Engineer: The target is a bacterial transcriptional regulator of the BadM/Rrf2 family: MRLGNTTKYAFESLAYLIRSHARDEWAQIADIAAASGIPRKYLEQVLLDLKTGGILESKKGQGGGYRLSRSPDEISIGQVLGAIQGELLPLPEWLEDEGAAFSTDSGLGDVVRQARDTVKRLFEQTSIEVLVCRPNSWV

The starting binder is a nanobody, numbered sequentially along its chain: QWQLVESGGGLVQAGGSLRLSCTASGFTFSKFIVGWYRQTAGNEREWVAFILSKGTALYADSVKGRFTISRDNAKNTVYLQMNSLKPEDTAVYYCAAKTLAEERLSWGQGTPVTVSS

Predicted structure:
């Protein structure tokens, strides 16, 4: 699993959107870009992907922009990663081949599957609230 | 008016256990990120643990495997179970809560913990 710059931009955008959601405000792209420093062209695509994935909603016109489609505690890291990257940890094809030495009933197959499922479960159980936690910072 | 009240601190010998409690009044914990911090004299407050609204817990490396944070939303209370205590765990422990609208944490008054060798 590799979390690239698009994922980083998605998380930075969501951190801003969590705060605007708490104020019951729509966020304009310009404001997100200014706060995050994300180049606007990448930000536009990230916001669209998050909207297409059902994480954001948008409103056109004056006073519009983007906002979370639901409360932050109802949106998981796993849902965000799914919207941005798709399947995070696909099993190798050779593990899913029932005739292979390392198929689903092998000891290696069990370990690989258990590792994948553990990571998926952690992301599914963790809400985007974590994006506004600053554990080693105190202001 | 919001208040956070910590309790459960005290003197304990190394290897021992304590359970800290943090109870909110004037607001409910169910929508808050709640955490524990600690501070020794002359140092900045150090993060210990967070618990998210649905119960996911995060820990500082120095306490992983020894401390457990949990929440009981019906009692409006968050707990820090501290096991295998060491003298370096000696500190004033603070409960903190953060609303999603505010970047600053609201703090309790603190509860002192002393671990003797």
């Amino acid at each position: 699993m590799r979390l690239g710059n698009t994922t980083k931009y998605a998380f930075e955008s969501l951190a801003y959107l969590i705060r605007s959601h708490a104020r019951d405000e729509w966020a304009q792209i310009a404001d997100i870009a200014a706060a995050s420093g994300i180049p606007r062209k990448y930000l536009e695509q990230v916001l669209l992907d998050l909207k297409t994935g059902g994480i954001l909603e948008s409103k056109k016109g004056q006073g519009g922009g983007y906002r979370l489609s639901r409360s932050p505690d109802e949106i998981s890291i796993g849902q965000v990663l799914g919207a941005i990257q798709g399947e995070l940890l696909p099993l190798p094809e050779w593990l899913e081949d029932e005739g292979a030495a390392f198929s689903t009933d092998s000891g290696l197959g069990d370990v690989v599957r258990q590792a994948r499922d553990t990571v998926k479960r952690l992301f599914e159980q963790t809400s985007i609230e974590v994006l506004v936690c600053r554990p080693n910072s105190w202001v | 008016q919001w208040q956070l009240v910590e309790s459960g601190g005290g003197l304990v010998q190394a290897g021992g256990s304590l359970r800290l409690s943090c109870t909110a009044s004037g607001f409910t914990f169910s929508k808050f990120i709640v955490g524990w911090y600690r501070q020794t004299a002359g140092n900045e407050r150090e993060w210990v643990a967070f618990i998210l609204s649905k119960g996911t817990a995060l820990y500082a490396d120095s306490v992983k495997g020894r401390f457990t944070i949990s929440r009981d939303n019906a009692k409006n209370t968050v707990y820090l179970q501290m096991n295998s205590l060491k003298p370096e765990d000696t500190a004033v422990y603070y409960c903190a809560a953060k609303t999603l609208a505010e970047e600053r944490l609201s703090w309790g008054q603190g509860t002192p913990v002393t671990v003797s060798s």

Analyst: Every structure and outcome here is a computed prediction, with no binding measurements behind it.

Engineer: Does phenylalanine in place of Ser53, in the binder's CDR2, reduce binding?

Analyst: No, predicted binding holds. The serine side chain's hydrogen bond to target Glu129 goes, but the backbone one stays, and the ring lies against target Asp73 and Glu129. Binder Lys31 loses its salt bridge to Asp73. Gains and losses may cancel, and the parent sequence keeps serine.

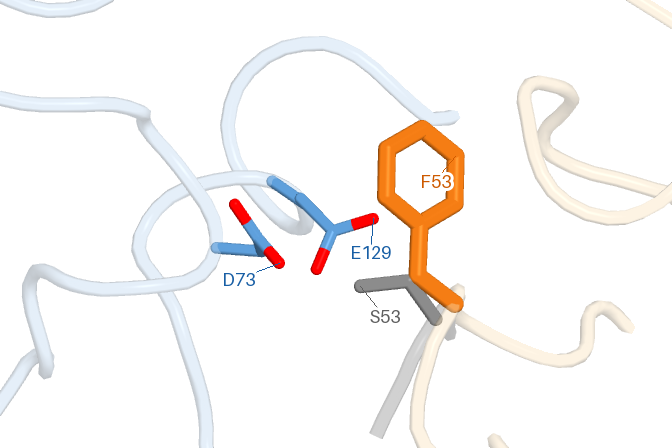
Phenylalanine (orange) in place of Ser53 (gray), with target Asp73 and Glu129 (blue). Each close-up shows one of several predicted models, with close polar atoms joined by dashes; the discussion ignores those that don't recur across predictions.

Engineer: Would lysine in place of Leu100, in CDR3, hurt how this binder sticks?

Analyst: Yes, it's predicted to hurt. Leucine rests against target Ile18 and Pro72. The variant has no reliable placement, so I can only infer that a charge suits this nonpolar patch poorly.

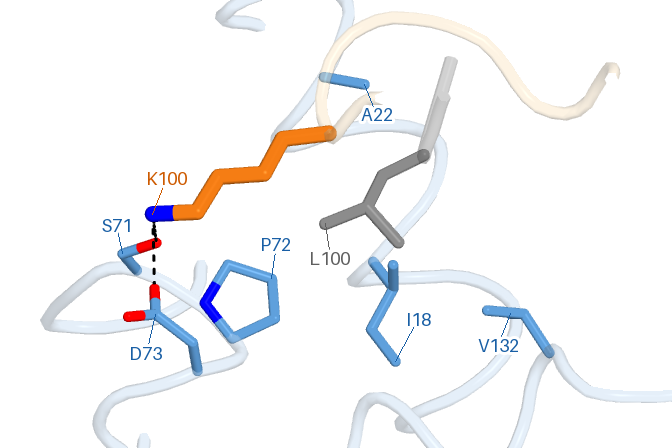
Lysine in place of Leu100, with target Ile18, Pro72 and Val132.

Engineer: Is the variant with glycine in place of Leu52, in CDR2, a weaker or stronger partner?

Analyst: Weaker, the prediction suggests. Leucine covers target Val130, and glycine has no side chain to do so. It may also loosen the loop, though how this variant sits is uncertain.

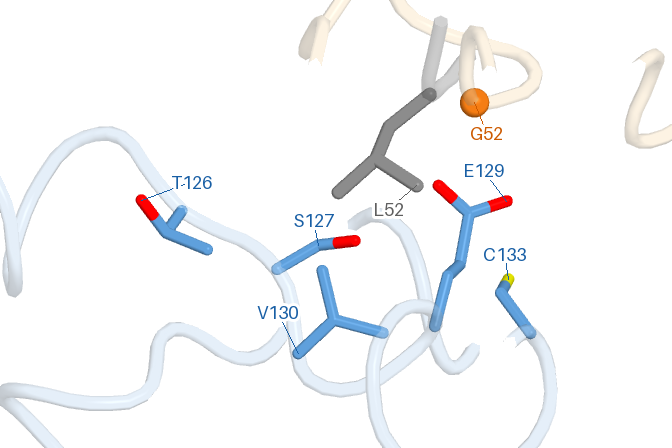
Glycine in place of Leu52, with target Glu129, Val130 and Cys133.

Engineer: Is binding lost with histidine in place of Thr56, in CDR2?

Analyst: No, it's predicted to be preserved. A hydrogen bond to the backbone of target Gln125 gives way to one with target Thr126. Among other shifts, binder Glu103 gains a salt bridge to target Arg23, while binder Lys31 loses its own. It looks like an even trade, and threonine stays.

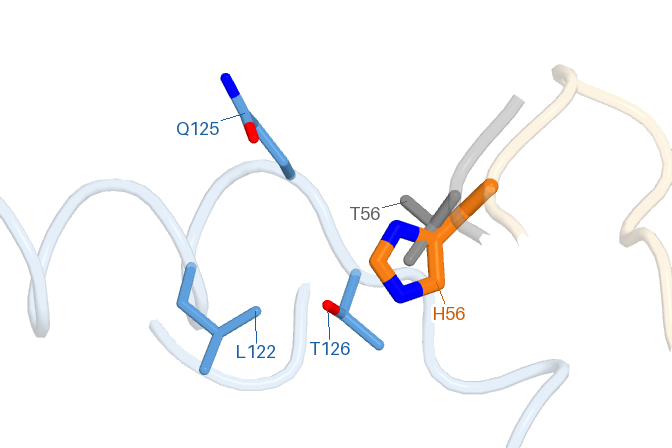
Histidine in place of Thr56, with target Gln125 and Thr126.

Engineer: With isoleucine in place of Arg104, in CDR3, would you call the result a stronger or weaker binder?

Analyst: Neither; it's modelled as comparable. Arginine only grazes target Val139. Isoleucine leans on target Trp138, but binder Ala101 leaves target Ala22, perhaps offsetting that. The mutation isn't carried forward.

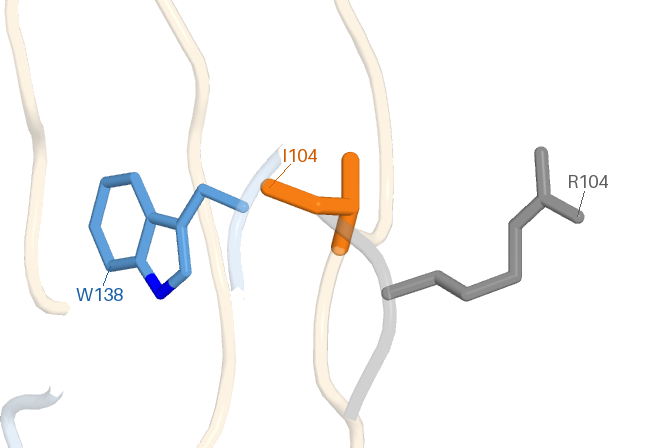
Isoleucine in place of Arg104, with target Trp138 and the old binder overlaid on the new pose.

Engineer: Tell me whether the variant with valine in place of Leu100 gains or loses affinity.

Analyst: It gains predicted affinity. Valine keeps the contacts with target Ile18 and Pro72 and adds Glu129, while binder Leu58 takes over from Phe50 against target Cys133. A shorter, branched side chain may fit more snugly between these target helices. This becomes the parent sequence.

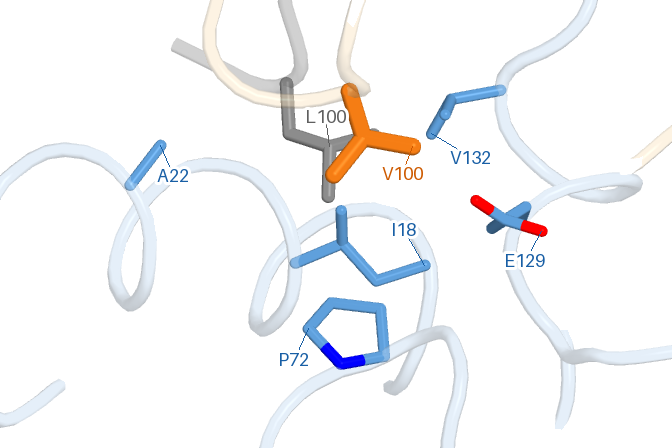
Valine in place of Leu100, with target Ile18, Pro72 and Glu129.

Engineer: With Val100 present, does glycine in place of Leu52 reduce binding?

Analyst: Yes, it sharply reduces predicted binding. Again the side chain that meets target Val130 is gone, and no dependable arrangement emerges. Val100 apparently can't compensate.

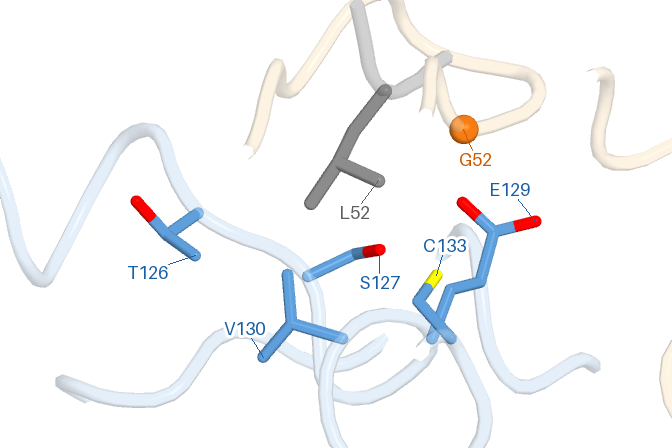
Glycine in place of Leu52, with target Thr126, Glu129 and Val130.

Engineer: Would alanine in place of Leu52 hurt how the binder sticks?

Analyst: Yes, it's predicted to hurt badly. Its contacts can't be assigned with confidence. Still, alanine is less flexible than glycine and also fares poorly, which suggests that leucine's bulk against target Val130 is what matters. Leu52 stays.

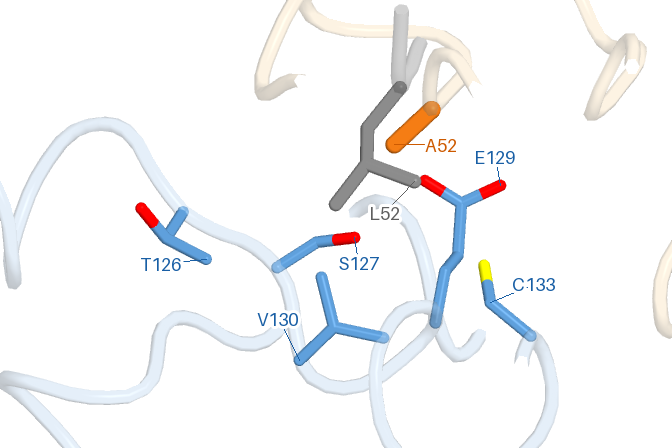
Alanine in place of Leu52, with target Glu129, Val130 and Cys133.

Engineer: Is the variant with asparagine in place of Thr56 a weaker or stronger partner?

Analyst: Much weaker, by prediction. In the parent sequence, threonine hydrogen-bonds to target Thr126, rests against it, and also bonds to the backbone of target Gln125. Asparagine keeps only the Thr126 contacts. Yet histidine gives up the Gln125 bond harmlessly in the starting sequence, so the contacts don't fully explain this drop.

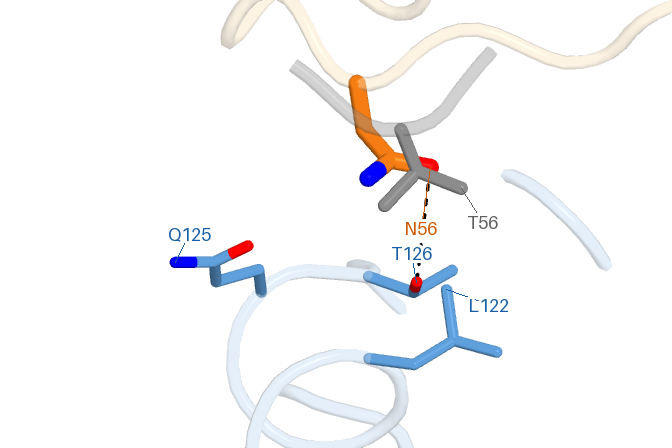
Asparagine in place of Thr56, with target Gln125 and Thr126.

Engineer: Is binding lost with phenylalanine in place of Gly35, in CDR1?

Analyst: No, a large gain is predicted. Glycine makes no consistent contact, whereas phenylalanine meets target Trp138, plausibly filling a gap beside that broad ring. Binder Phe50 moves from Trp138 to target Val130 and Cys133, and binder Ile33 also reaches Cys133. Phe35 joins Val100 in the parent sequence.

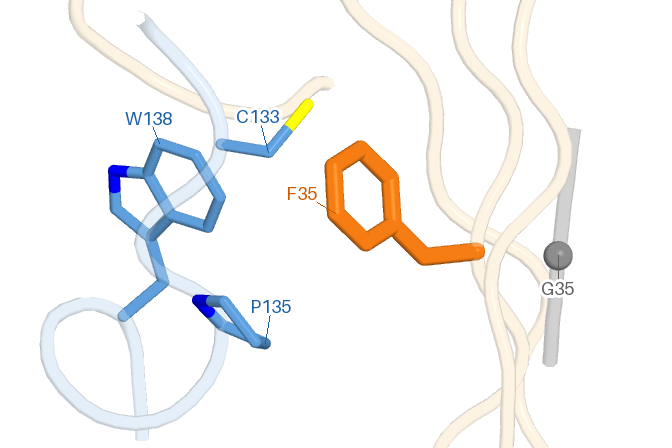
Phenylalanine in place of Gly35, with target Cys133, Pro135 and Trp138.

Engineer: With methionine in place of Leu105, in CDR3, would you call the binder stronger or weaker?

Analyst: Weaker, as modelled. Both side chains touch target Trp138, but binder Glu103 loses its backbone hydrogen bond to that residue. The more flexible methionine may support the loop less well.

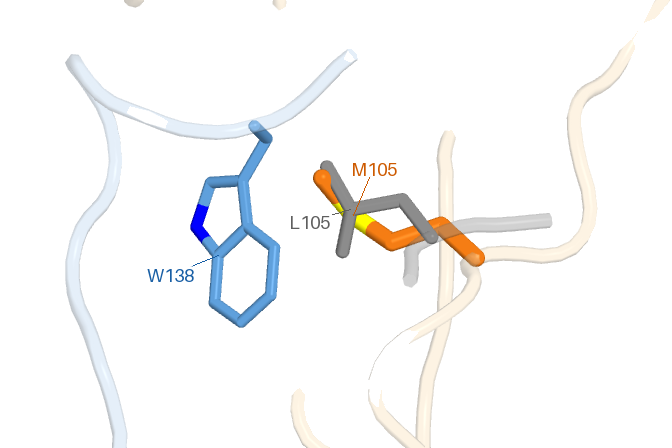
Methionine in place of Leu105, with target Trp138.

Engineer: Tell me whether the variant with isoleucine in place of Val100 gains or loses affinity.

Analyst: It loses predicted affinity. In the current parent sequence, valine contacts target Ile18, Glu129 and Val132. Isoleucine keeps these and adds Pro72, so the contacts don't account for the loss. Touching more of the target needn't mean fitting better.

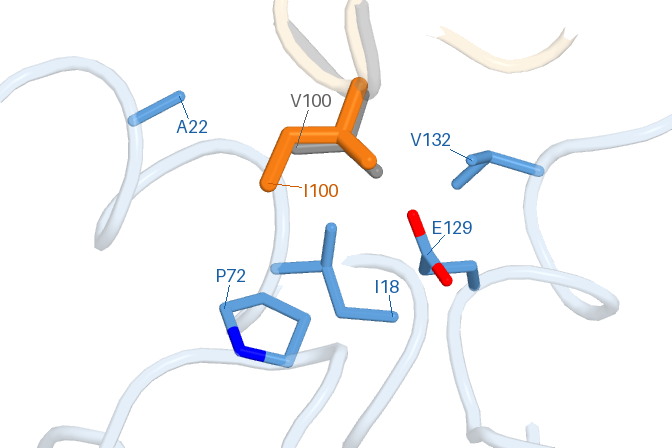
Isoleucine in place of Val100, with target Ile18, Pro72, Glu129 and Val132.

Engineer: Does tryptophan in place of Val100 reduce binding?

Analyst: No, computed binding holds. Tryptophan leaves valine's partners for target His21, Ala22 and Pro72, and hydrogen-bonds to target Ser71. Meanwhile, target Trp138 loses its contact with binder Phe35 and its bond to Glu103, but meets binder Tyr37. The large ring seems to find an alternative seat with no net benefit, and valine stays.

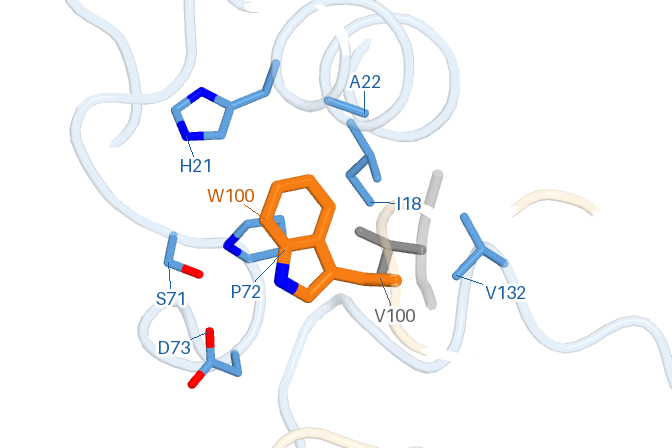
Tryptophan in place of Val100, with target His21, Ala22, Ser71 and Pro72.

Engineer: Would glutamine in place of Phe35 hurt how the binder sticks?

Analyst: Yes, it's predicted to hurt a great deal. Glutamine gives up the ring's contact with target Trp138 and merely brushes Cys133 and Arg134. The binder's framework residues Tyr37 and Trp47 also lose target Pro135, so the ring may help seat its neighbours.

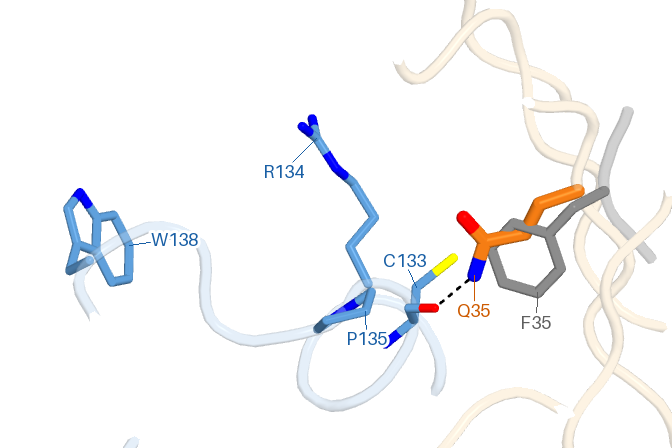
Glutamine in place of Phe35, with target Cys133, Arg134, Pro135 and Trp138.

Engineer: Is the variant with proline in place of Leu105 a weaker or stronger partner?

Analyst: Stronger, the prediction suggests. Proline lies against target Trp138, as leucine does. Binder Ile33, Phe35 and Arg45 gain contacts with target Glu129, Pro135 and Val139, respectively. Proline restricts the backbone and often stacks well on aromatic rings, which may steady CDR3 here. The parent sequence takes this mutation.

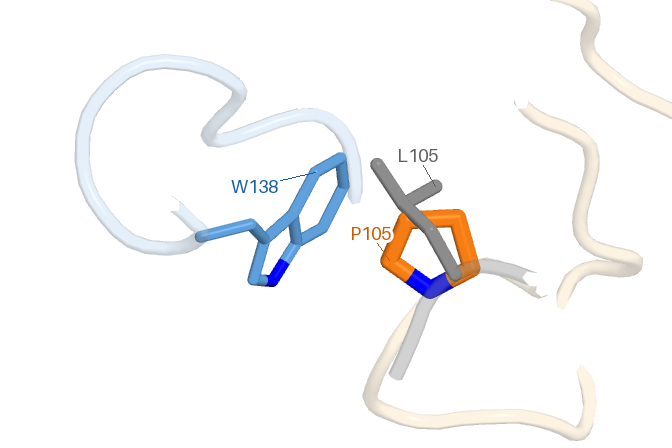
Proline in place of Leu105, with target Trp138.

Engineer: Is binding lost with lysine in place of Phe35?

Analyst: Yes, predicted binding declines steeply. Lysine still touches target Trp138 and adds hydrogen bonds to target Ser137 and the Arg134 backbone. However, both this position and binder Tyr37 stop pressing against target Pro135. The new bonds probably can't repay losing the ring and partly burying a charge. Phe35 stays.

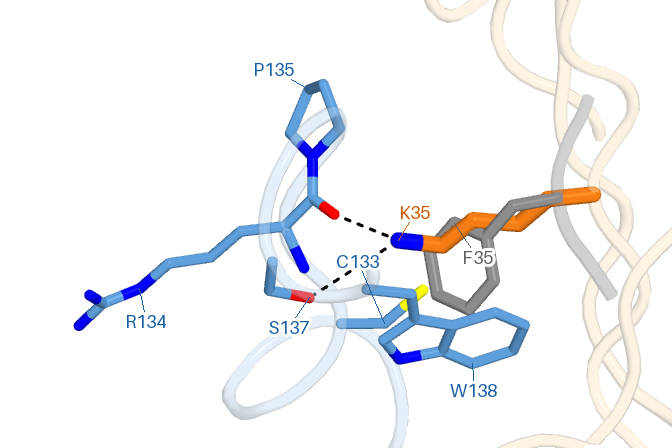
Lysine in place of Phe35, with target Arg134, Pro135, Ser137 and Trp138.

Engineer: Which variant ranks best overall?

Analyst: The one with phenylalanine in place of Gly35, valine in place of Leu100 and proline in place of Leu105. It ranks far above the start, and its interface is predicted with confidence. Its sequence is: QWQLVESGGGLVQAGGSLRLSCTASGFTFSKFIVFWYRQTAGNEREWVAFILSKGTALYADSVKGRFTISRDNAKNTVYLQMNSLKPEDTAVYYCAAKTVAEERPSWGQGTPVTVSS

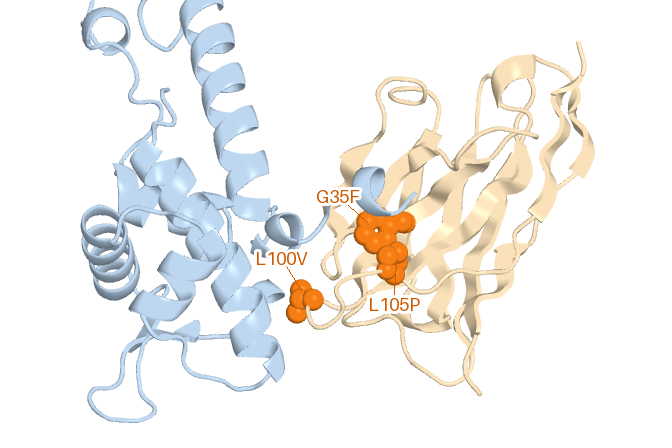
The whole complex, with the target pale blue, the binder pale orange, and binder Phe35, Val100 and Pro105 as orange spheres.

Engineer: What does this target want from a binder?

Analyst: The predictions favor close, largely nonpolar contact around target Pro135 and Trp138. That means phenylalanine at binder position 35 and proline at 105, alongside framework Tyr37 and Trp47. They also favor leucine at 52 against target Val130, and compact valine at 100 among target Ile18, Pro72, Glu129 and Val132, although tryptophan does about as well on a neighbouring patch.

Polar contacts surround these. Binder Lys31 and Lys54 pair with target Asp73, and binder Glu103 with target Arg19, though no variant mutates those residues. Binder Thr56 bonds to the backbone of target Gln125, and histidine is tolerated there, as are phenylalanine at 53 and isoleucine at 104.

The predictions argue against glycine, glutamine or lysine at 35, shrinking 52, asparagine at 56, lysine at 100 and methionine at 105. Even isoleucine at 100 falls behind valine, so the fit of a side chain appears to matter as well as its chemistry.